The target is a release factor glutamine methyltransferase from Alphaproteobacteria, possibly just one domain of the protein. Its binding site spans several helices, a short stretch of strand and neighboring loops, mixing exposed leucines with charged side chains.

Target sequence: MRLGDLYQSIRARLRDAGLETPDLDARLLIAHATGCAPDDTLLKPDAPVTPSARLDEWIARRIAREPVSKIIGRRGFYGLEFEVTPDVLDPRPDTEALIDAAREAMPPDARILDLCTGSGCIALTLLTLFPGARATATDISAAALDVAKRNAARLNLQNRATFVQASWLDRIDGVFDCIACNPPYIPAADIAGLDDGVRFHDPLLALDGGADGLDPYRIVFPQIRARLAPDARAYFECGAGQAGDVARLGAQAGLRVIETVRDLDGRERVVVLA

The starting design, a 63-residue binder with three helices: MLRERVRKYREELRIATREDLEAMRFILRRLRYRLLPKGEEYRRIFEEVKEEFQRKLEEIRRQ

Structure prediction before any mutation:
């Protein structure tokens, strides 16, 4: 049968079940069950495909409201695949803006520090883009670091990545050419209003940024200026409406605000500091 | 081949509706990964396609 016909059939079933993104869900489930590229479900509708019992089982799980990332155990990020579990925040599309910003300024042999690494998606993506680079990736959660280590091994990056269980910079020595961080930045009172997939499948520690969502920046910004090599930059993801406050906190800590970078939707997402 | 993928993406983007946006965003992110390593010409192509997606997004948001 044709890939486009399979896609339309499955999208209709998911839509009829009342799912919010039946088109994307169908493409991801088909791609992972059949081994085709997800973009081929749109770009190559005439490609031959064989339906499978595994695909039927996965569709049933999705109709029962299991998230696609849990069904397939992986999340796409910047063209790579990362293992995800309940112990880590799924890599978000918005975080790719940080990768875009860092790759424009990073030296080819950069020493990278990735704070709150979670699945390792930031550090490991940068290592893939820069074969001469090395990364130190930190998280307070040992369980998150286990996921990040497995992702490093899957990508054959374990020889260039060091994983350290740490509270911010407390066990980290030296200076870095790139400091990257996607910290928890959701105001505590707003967590109850998050989508059920996020609320129930992502760890609370990775979401909670304190009363106003800004606590991580207050803690970390005073620590990073001494860790920036000459001409180095720090890249911090932030949430909707926070970029001005995050930039202010950086300036108050003695950092120079270089720019704010927008995601693909045009929303302010990353504050770049030096 | 990458130019063919870009051409097909632009065709689908032109007729995309609100229901299609998440898939179009996802595929744009994959095109970025494929295009940016190929040099300056392909970086410009990606920036053009990104701007087209952003205009489509704004058009749909205004409805």
């Amino acid at each position: 049968m044709r890939l486009g016909d399979l896609y339309q059939s499955i999208r209709a079933r998911l839509r009829d079940a009342g799912l919010e993104t039946p088109d994307l869900d169908a493409r991801l489930l088909i791609a992972h069950a059949t081994g085709c590229a997800p973009d081929d479900t749109l770009l190559k509708p005439d490609a031959p495909v064989t339906p499978s019992a595994r695909l039927d089982e996965w569709i049933a799980r999705r109709i029962a409201r299991e998230p696609v990332s849990k069904i397939i155990g992986r999340r796409g990020f910047y063209g790579l695949e990362f293992e995800v579990t309940p112990d880590v925040l799924d890599p978000r599309p918005d975080t790719e803006a940080l990768i875009d910003a860092a790759r424009e300024a990073m030296p080819p042999d950069a020493r990278i520090l990735d704070l709150c690494t979670g699945s390792g998606c930031i550090a490991l993506t940068l290592l893939t883009l820069f074969p001469g680079a090395r990364a130190t990736a930190t998280d307070i959660s040992a369980a998150a670091l286990d996921v990040a280590k497995r992702n490093a091994a899957r990508l054959n990056l374990q020889n260039r990545a060091t994983f350290v269980q740490a509270s911010w910079l407390d066990r980290i020595d030296g200076v870095f050419d790139c400091i990257a961080c996607n910290p928890p930045y959701i105001p505590a009172a707003d967590i109850a209003g998050l989508d059920d997939g996020v609320r129930f499948h992502d760890p609370l520690l990775a979401l909670d940024g304190g009363a106003d969502g800004l606590d991580p920046y207050r803690i970390v910004f005073p620590q990073i200026r001494a860790r920036l090599a000459p001409d180095a930059r720090a890249y911090f993801e932030c949430g909707a409406g926070q970029a001005g406050d995050v930039a202010r906190l950086g300036a108050q800590a003695g950092l120079r605000v270089i720019e704010t970078v927008r995601d693909l939707d045009g929303r302010e997402r990353v504050v770049v500091l030096a | 081949m990458l130019r063919e993928r870009v051409r097909k993406y632009r065709e689908e983007l032109r007729i995309a509706t609100r229901e299609d946006l998440e898939a179009m965003r996802f595929i744009l992110r994959r095109l970025r990964y494929r295009l940016l390593p190929k040099g300056e010409e392909y970086r410009r192509i990606f920036e053009e396609v990104k701007e087209e997606f952003q205009r489509k997004l704004e058009e749909i948001r205004r409805q």

Every structure described here was modeled, and every binding outcome was predicted from those models rather than measured.

Trial 1 made the replacement p.Arg32Lys in the binder's second helix, where arginine lay against target Tyr78 and formed salt bridges with Glu96 and Asp100. The calculation favored it, and it became the current lead. Lysine kept both bridges and the tyrosine contact, so its smaller charged tip may simply have fitted this acidic patch better.

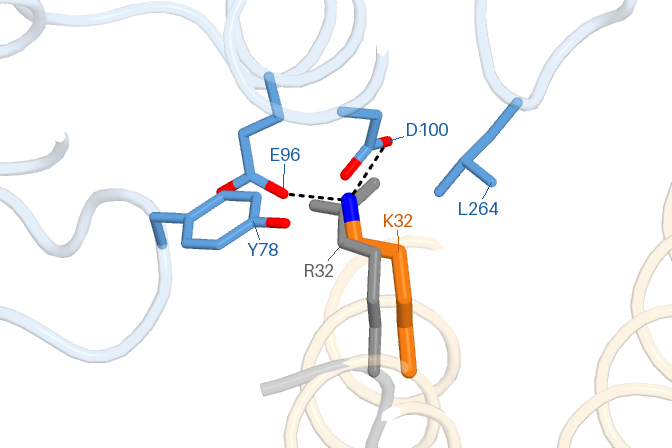
The p.Arg32Lys replacement near target Tyr78, Glu96 and Asp100, with the old side chain gray, the new one orange and target residues blue. These views use one predicted model apiece and draw its polar contacts as dashes; the text counts only contacts that most of the models share.

Trial 2 paired p.Ala23Ile with p.Leu28Glu in the second helix; the alanine touched target Asp23, and the leucine target Leu264. Predicted affinity was far lower, and no reliable binding arrangement emerged. Crowding by isoleucine or placing a charge against Leu264 could each have been responsible.

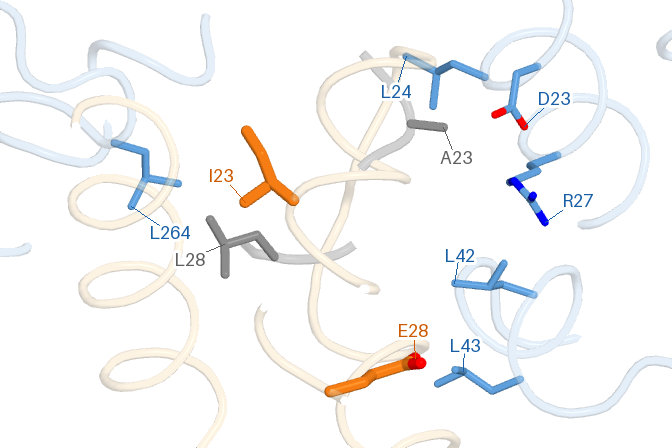
The p.Ala23Ile and p.Leu28Glu replacements overlaid on the earlier pose, near target Asp23, Leu24 and Leu264.

Trial 3 combined p.Tyr9Trp with p.Arg29Lys. The tyrosine, in the first helix, grazed target Leu43. The arginine, in the second, hydrogen-bonded to the target's Gly76 backbone, formed a salt bridge with Glu96 and rested against Pro93 and Leu264. The pair was strongly disfavored, leaving the binder's placement uncertain. Lysine may have lacked the reach and hydrogen-bond donors for this network, though tryptophan could also have contributed.

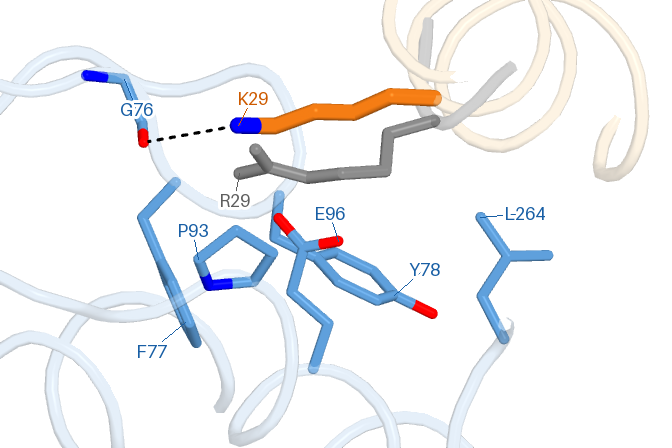
The p.Arg29Lys replacement among target Gly76, Pro93, Glu96 and Leu264.

Trial 4 introduced p.Arg25Leu at a second-helix residue that formed a salt bridge with target Asp265. The predicted effect was strongly negative, and the model could not place the binder with confidence. Leucine cannot pair with a carboxylate, suggesting that this acidic neighborhood needed a polar partner.

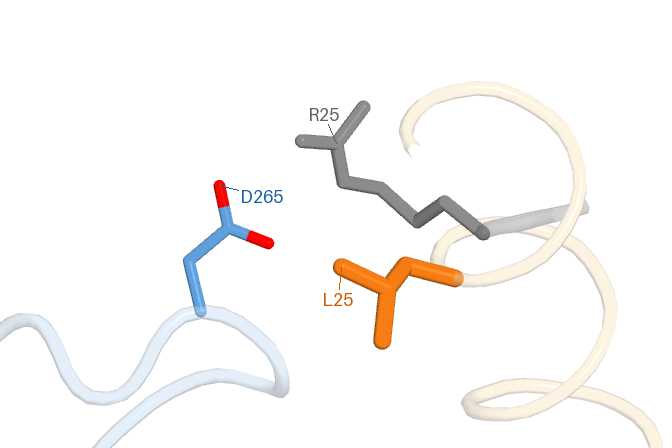
The p.Arg25Leu replacement overlaid on the earlier pose, beside target Asp265.

Trial 5 reversed a charge with p.Lys32Glu, where lysine touched target Tyr78 and paired with Glu96 and Asp100. Predicted affinity was about the same, and the current lead stayed. The binder shifted, however: Glu32 paired with target Arg103, while binder Arg25 traded target Asp265 for Asp100. New partners apparently compensated for those lost.

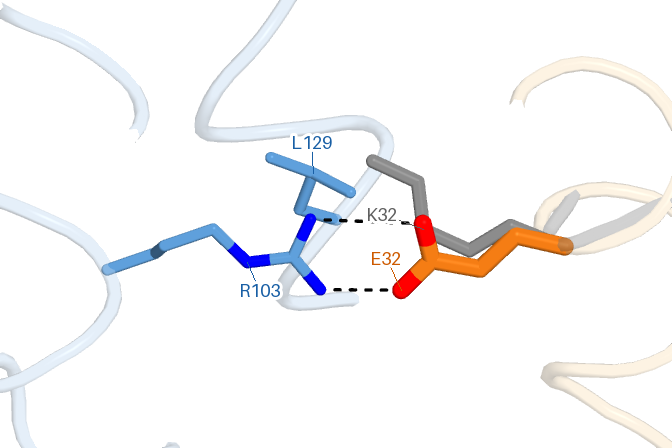
The p.Lys32Glu replacement near target Arg103 and Leu129, with the old binder overlaid on the new pose.

Trial 6 tested p.Leu28Trp, enlarging a side chain that rested on target Leu264. It was disfavored by the calculation. Tryptophan made no lasting target contact, and binder Arg29 and Gln54 also lost their packing against Leu264. The ring was probably too bulky for this spot.

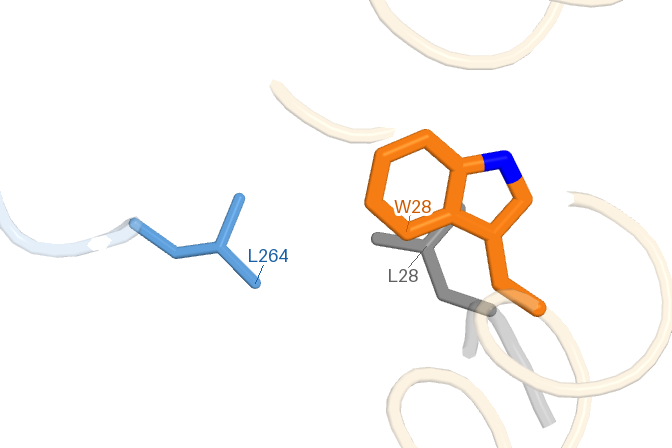
The p.Leu28Trp replacement beside target Leu264.

In trial 7, p.Glu22Gln neutralized a second-helix residue lying against target Thr21 and Leu24. The predicted effect was neutral, so it was not adopted. Glutamine kept both contacts, suggesting that the charge mattered little, although binder Arg34 lost its salt bridge with target Asp39.

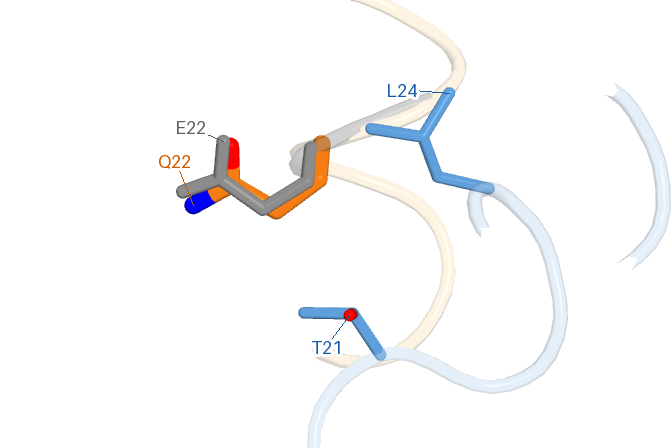
The p.Glu22Gln replacement beside target Thr21 and Leu24.

Trial 8 made p.Ile27Gln in the second helix, where isoleucine contacted target Asp39 and Leu42. Predicted affinity was higher, and this became the current lead. Glutamine only brushed target Arg27 and Leu42, and some packing elsewhere disappeared, so the contacts did not explain the gain. Possibly isoleucine, which branches next to the backbone, had suited this helical position poorly.

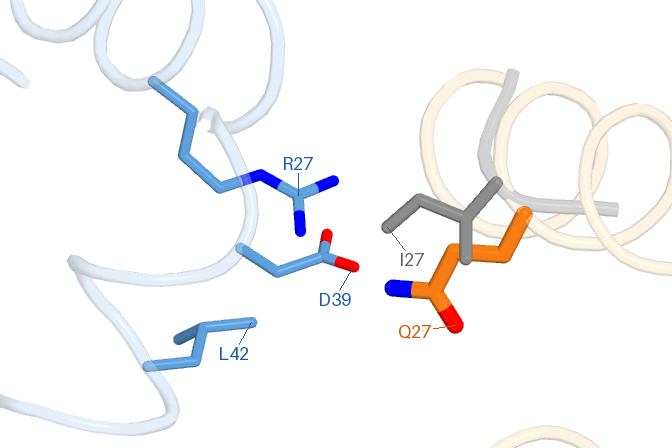
The p.Ile27Gln replacement near target Arg27, Asp39 and Leu42.

Trial 9 joined p.Gln27Leu to p.Phe53Trp. The glutamine lightly touched target Arg27 and Leu42, while the phenylalanine, in the third helix, skimmed target Leu264 and Asp265. The calculation strongly disfavored the pair and found no dependable pose. The larger ring might have disturbed helix packing, but this trial could not separate the two replacements.

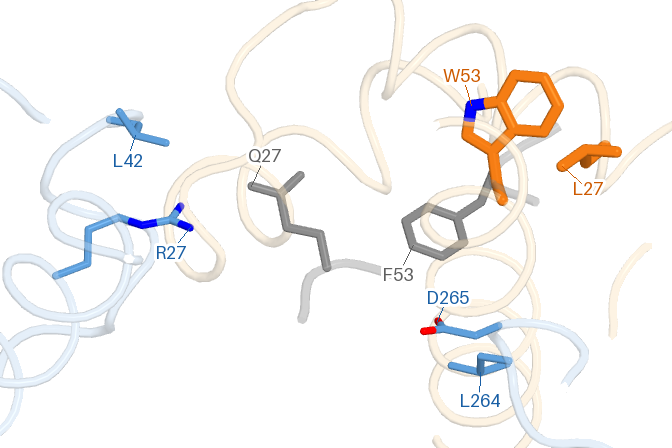
The p.Gln27Leu and p.Phe53Trp replacements overlaid on the earlier pose, near target Arg27, Leu42, Leu264 and Asp265.

Trial 10 combined p.Lys32Ala with p.Leu57Tyr. The lysine paired with target Glu96 and Asp100, and the third-helix leucine leaned on target Asp265. The predicted effect was strongly negative, with no convincing complex. Alanine can form no salt bridges, and tyrosine may have crowded the Asp265 loop; either could have mattered.

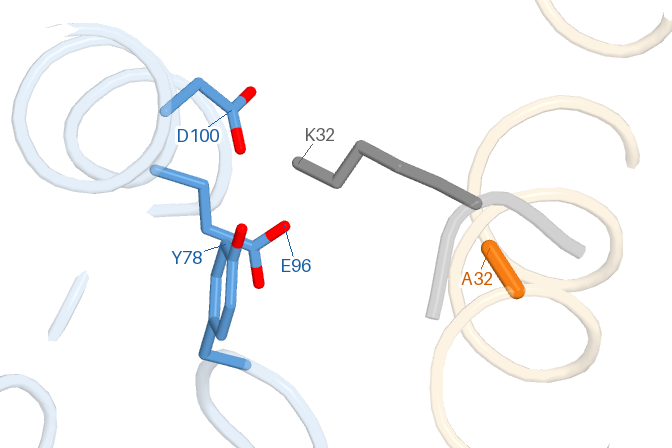
The p.Lys32Ala replacement overlaid on the earlier pose, near target Tyr78, Glu96 and Asp100.

Trial 11 tested p.Arg29Gln, replacing the arginine that linked the target's Gly76 backbone, Pro93, Glu96 and Leu264. Predicted affinity fell sharply. Glutamine still touched Pro93 and Leu264, but it lost the Gly76 bond and offered Glu96 only a neutral hydrogen bond. Arginine's long, charged side chain seemed necessary to engage both polar partners at once.

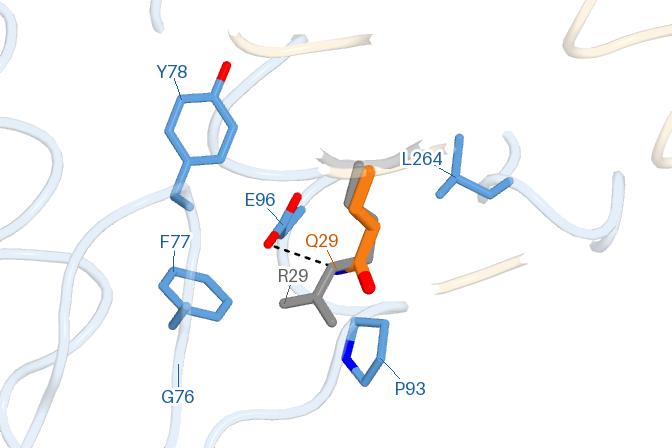
The p.Arg29Gln replacement among target Gly76, Pro93, Glu96 and Leu264.

Trial 12 coupled p.Arg29Gln, at that same network, with p.Lys8Leu, at a first-helix lysine grazing target Leu43. This variant was heavily disfavored and had no trustworthy pose. Losing Arg29 probably sufficed for the drop, leaving the effect of Leu8 unclear.

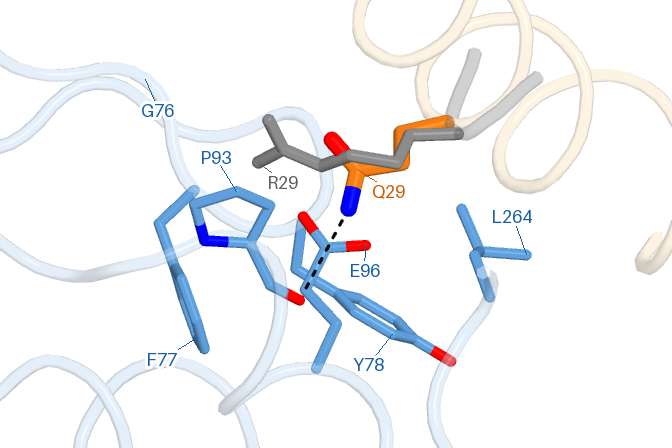
The p.Arg29Gln replacement near target Gly76, Tyr78, Pro93 and Glu96.

Trial 13 placed p.Arg43Glu and p.Gln54Glu in the third helix. The arginine paired with target Glu104; the glutamine hydrogen-bonded to the target's Leu264 backbone and touched Asp265. Predicted affinity was much lower, and the binding arrangement was unresolved. Both replacements put negative charge near target acids, making repulsion plausible at either position.

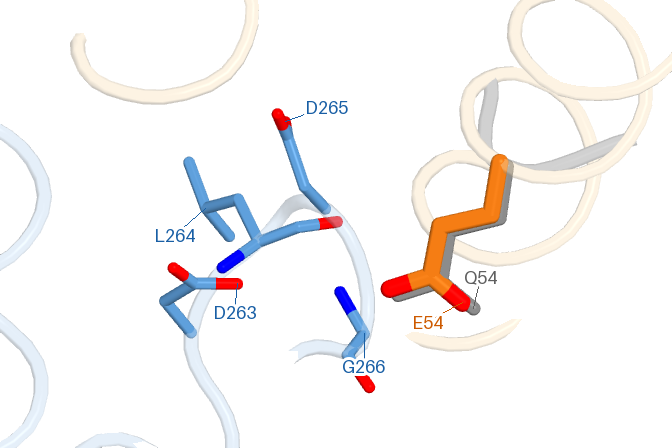
The p.Gln54Glu replacement overlaid on the earlier pose, beside target Asp263, Leu264, Asp265 and Gly266.

Trial 14 shortened a third-helix residue that had no persistent target contact, through p.Ile60Val. The calculation was essentially indifferent, and the current lead was retained. Valine also stayed clear of the target, which likely explained the tolerance.

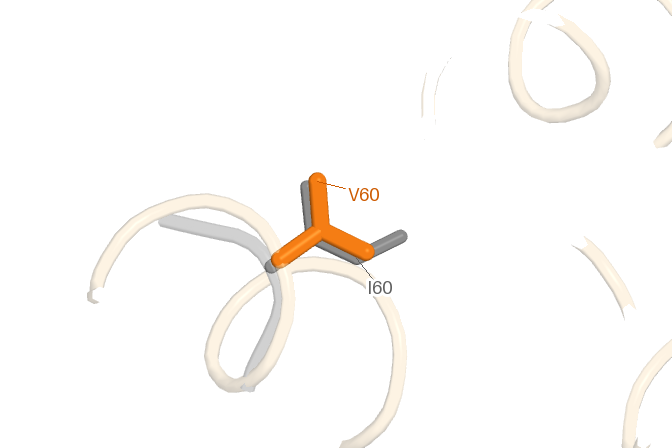
The p.Ile60Val replacement, with no target residue close enough to draw.

Trial 15 made p.Arg30Gln and p.Arg34Lys in the second helix. In the current lead, Arg30 only grazed target Asp39, and Arg34 had no stable partner. The predicted effect was positive, and both were carried forward. Gln30 still grazed Asp39 and Lys34 remained free, so the contacts neither explained the gain nor showed which replacement supplied it.

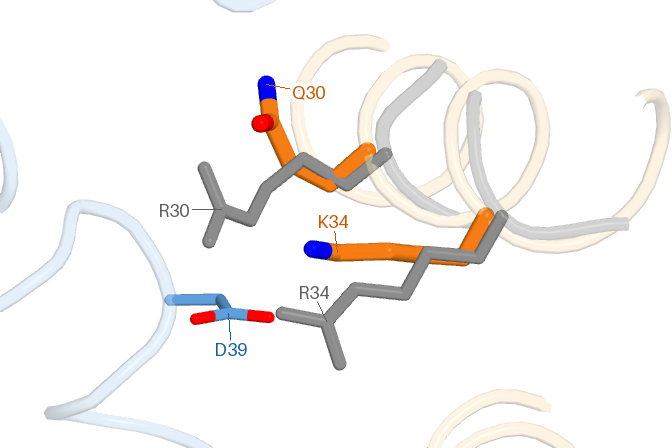
The p.Arg30Gln and p.Arg34Lys replacements near target Asp39.

Trial 16 combined p.Thr17Glu with p.Gln27Leu. The threonine sat in a loop without steady target contact, and the glutamine brushed target Arg27, Asp39 and Leu42. The calculation favored the pair, which became the current lead. Leucine settled against all three residues, Glu17 found no partner, and binder Lys8 gained contacts with target Leu42 and the Leu43 backbone. Leucine may have supplied packing without isoleucine's awkward branching, though Glu17 could share the credit. The result also made Trp53 the likelier culprit in trial 9.

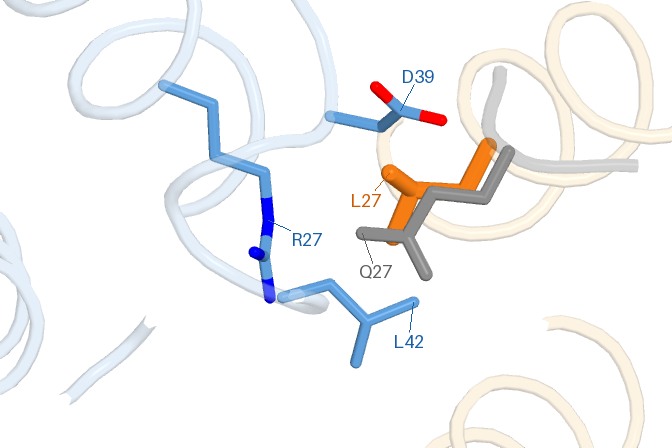
The p.Gln27Leu replacement beside target Arg27, Asp39 and Leu42.

That variant was the best overall, with a confidently modeled interface and far higher predicted affinity than the start. It carried p.Thr17Glu, p.Ile27Leu, p.Arg30Gln, p.Arg32Lys and p.Arg34Lys.

Final sequence: MLRERVRKYREELRIAEREDLEAMRFLLRQLKYKLLPKGEEYRRIFEEVKEEFQRKLEEIRRQ

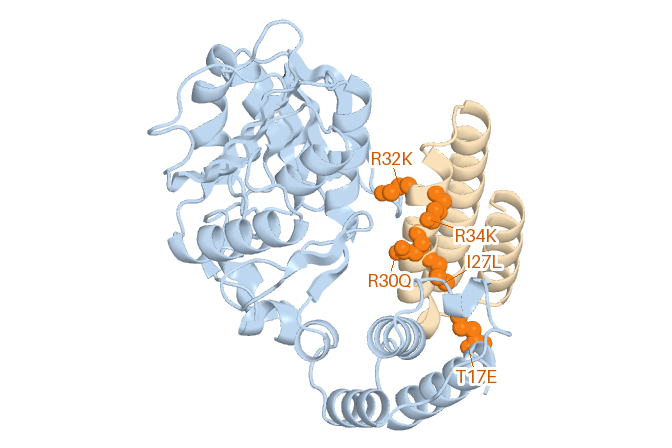
The whole final complex, with the target pale blue, the binder pale orange and side chains differing from the start as orange spheres.

Against this target, the predictions favor a second helix that presents arginine at position 29 to target Gly76 and Glu96, and arginine at 25 to target Asp265. They prefer lysine to arginine at 32, beside target Glu96 and Asp100, although glutamate was tolerated in a shifted pose. Leucine suits binder position 28, against target Leu264. Position 27 preferred glutamine to isoleucine, and the best design used leucine there alongside Glu17. In that model, binder Phe26 also covered target Leu24, Leu28 and Pro38, though it was never varied.

The predictions argue against removing Arg25 or Arg29, or placing tryptophan at 28. More tentatively, since these replacements came in pairs, they discourage extra bulk at 23, 53 and 57, alanine at 32, and acidic side chains at 28, 43 and 54.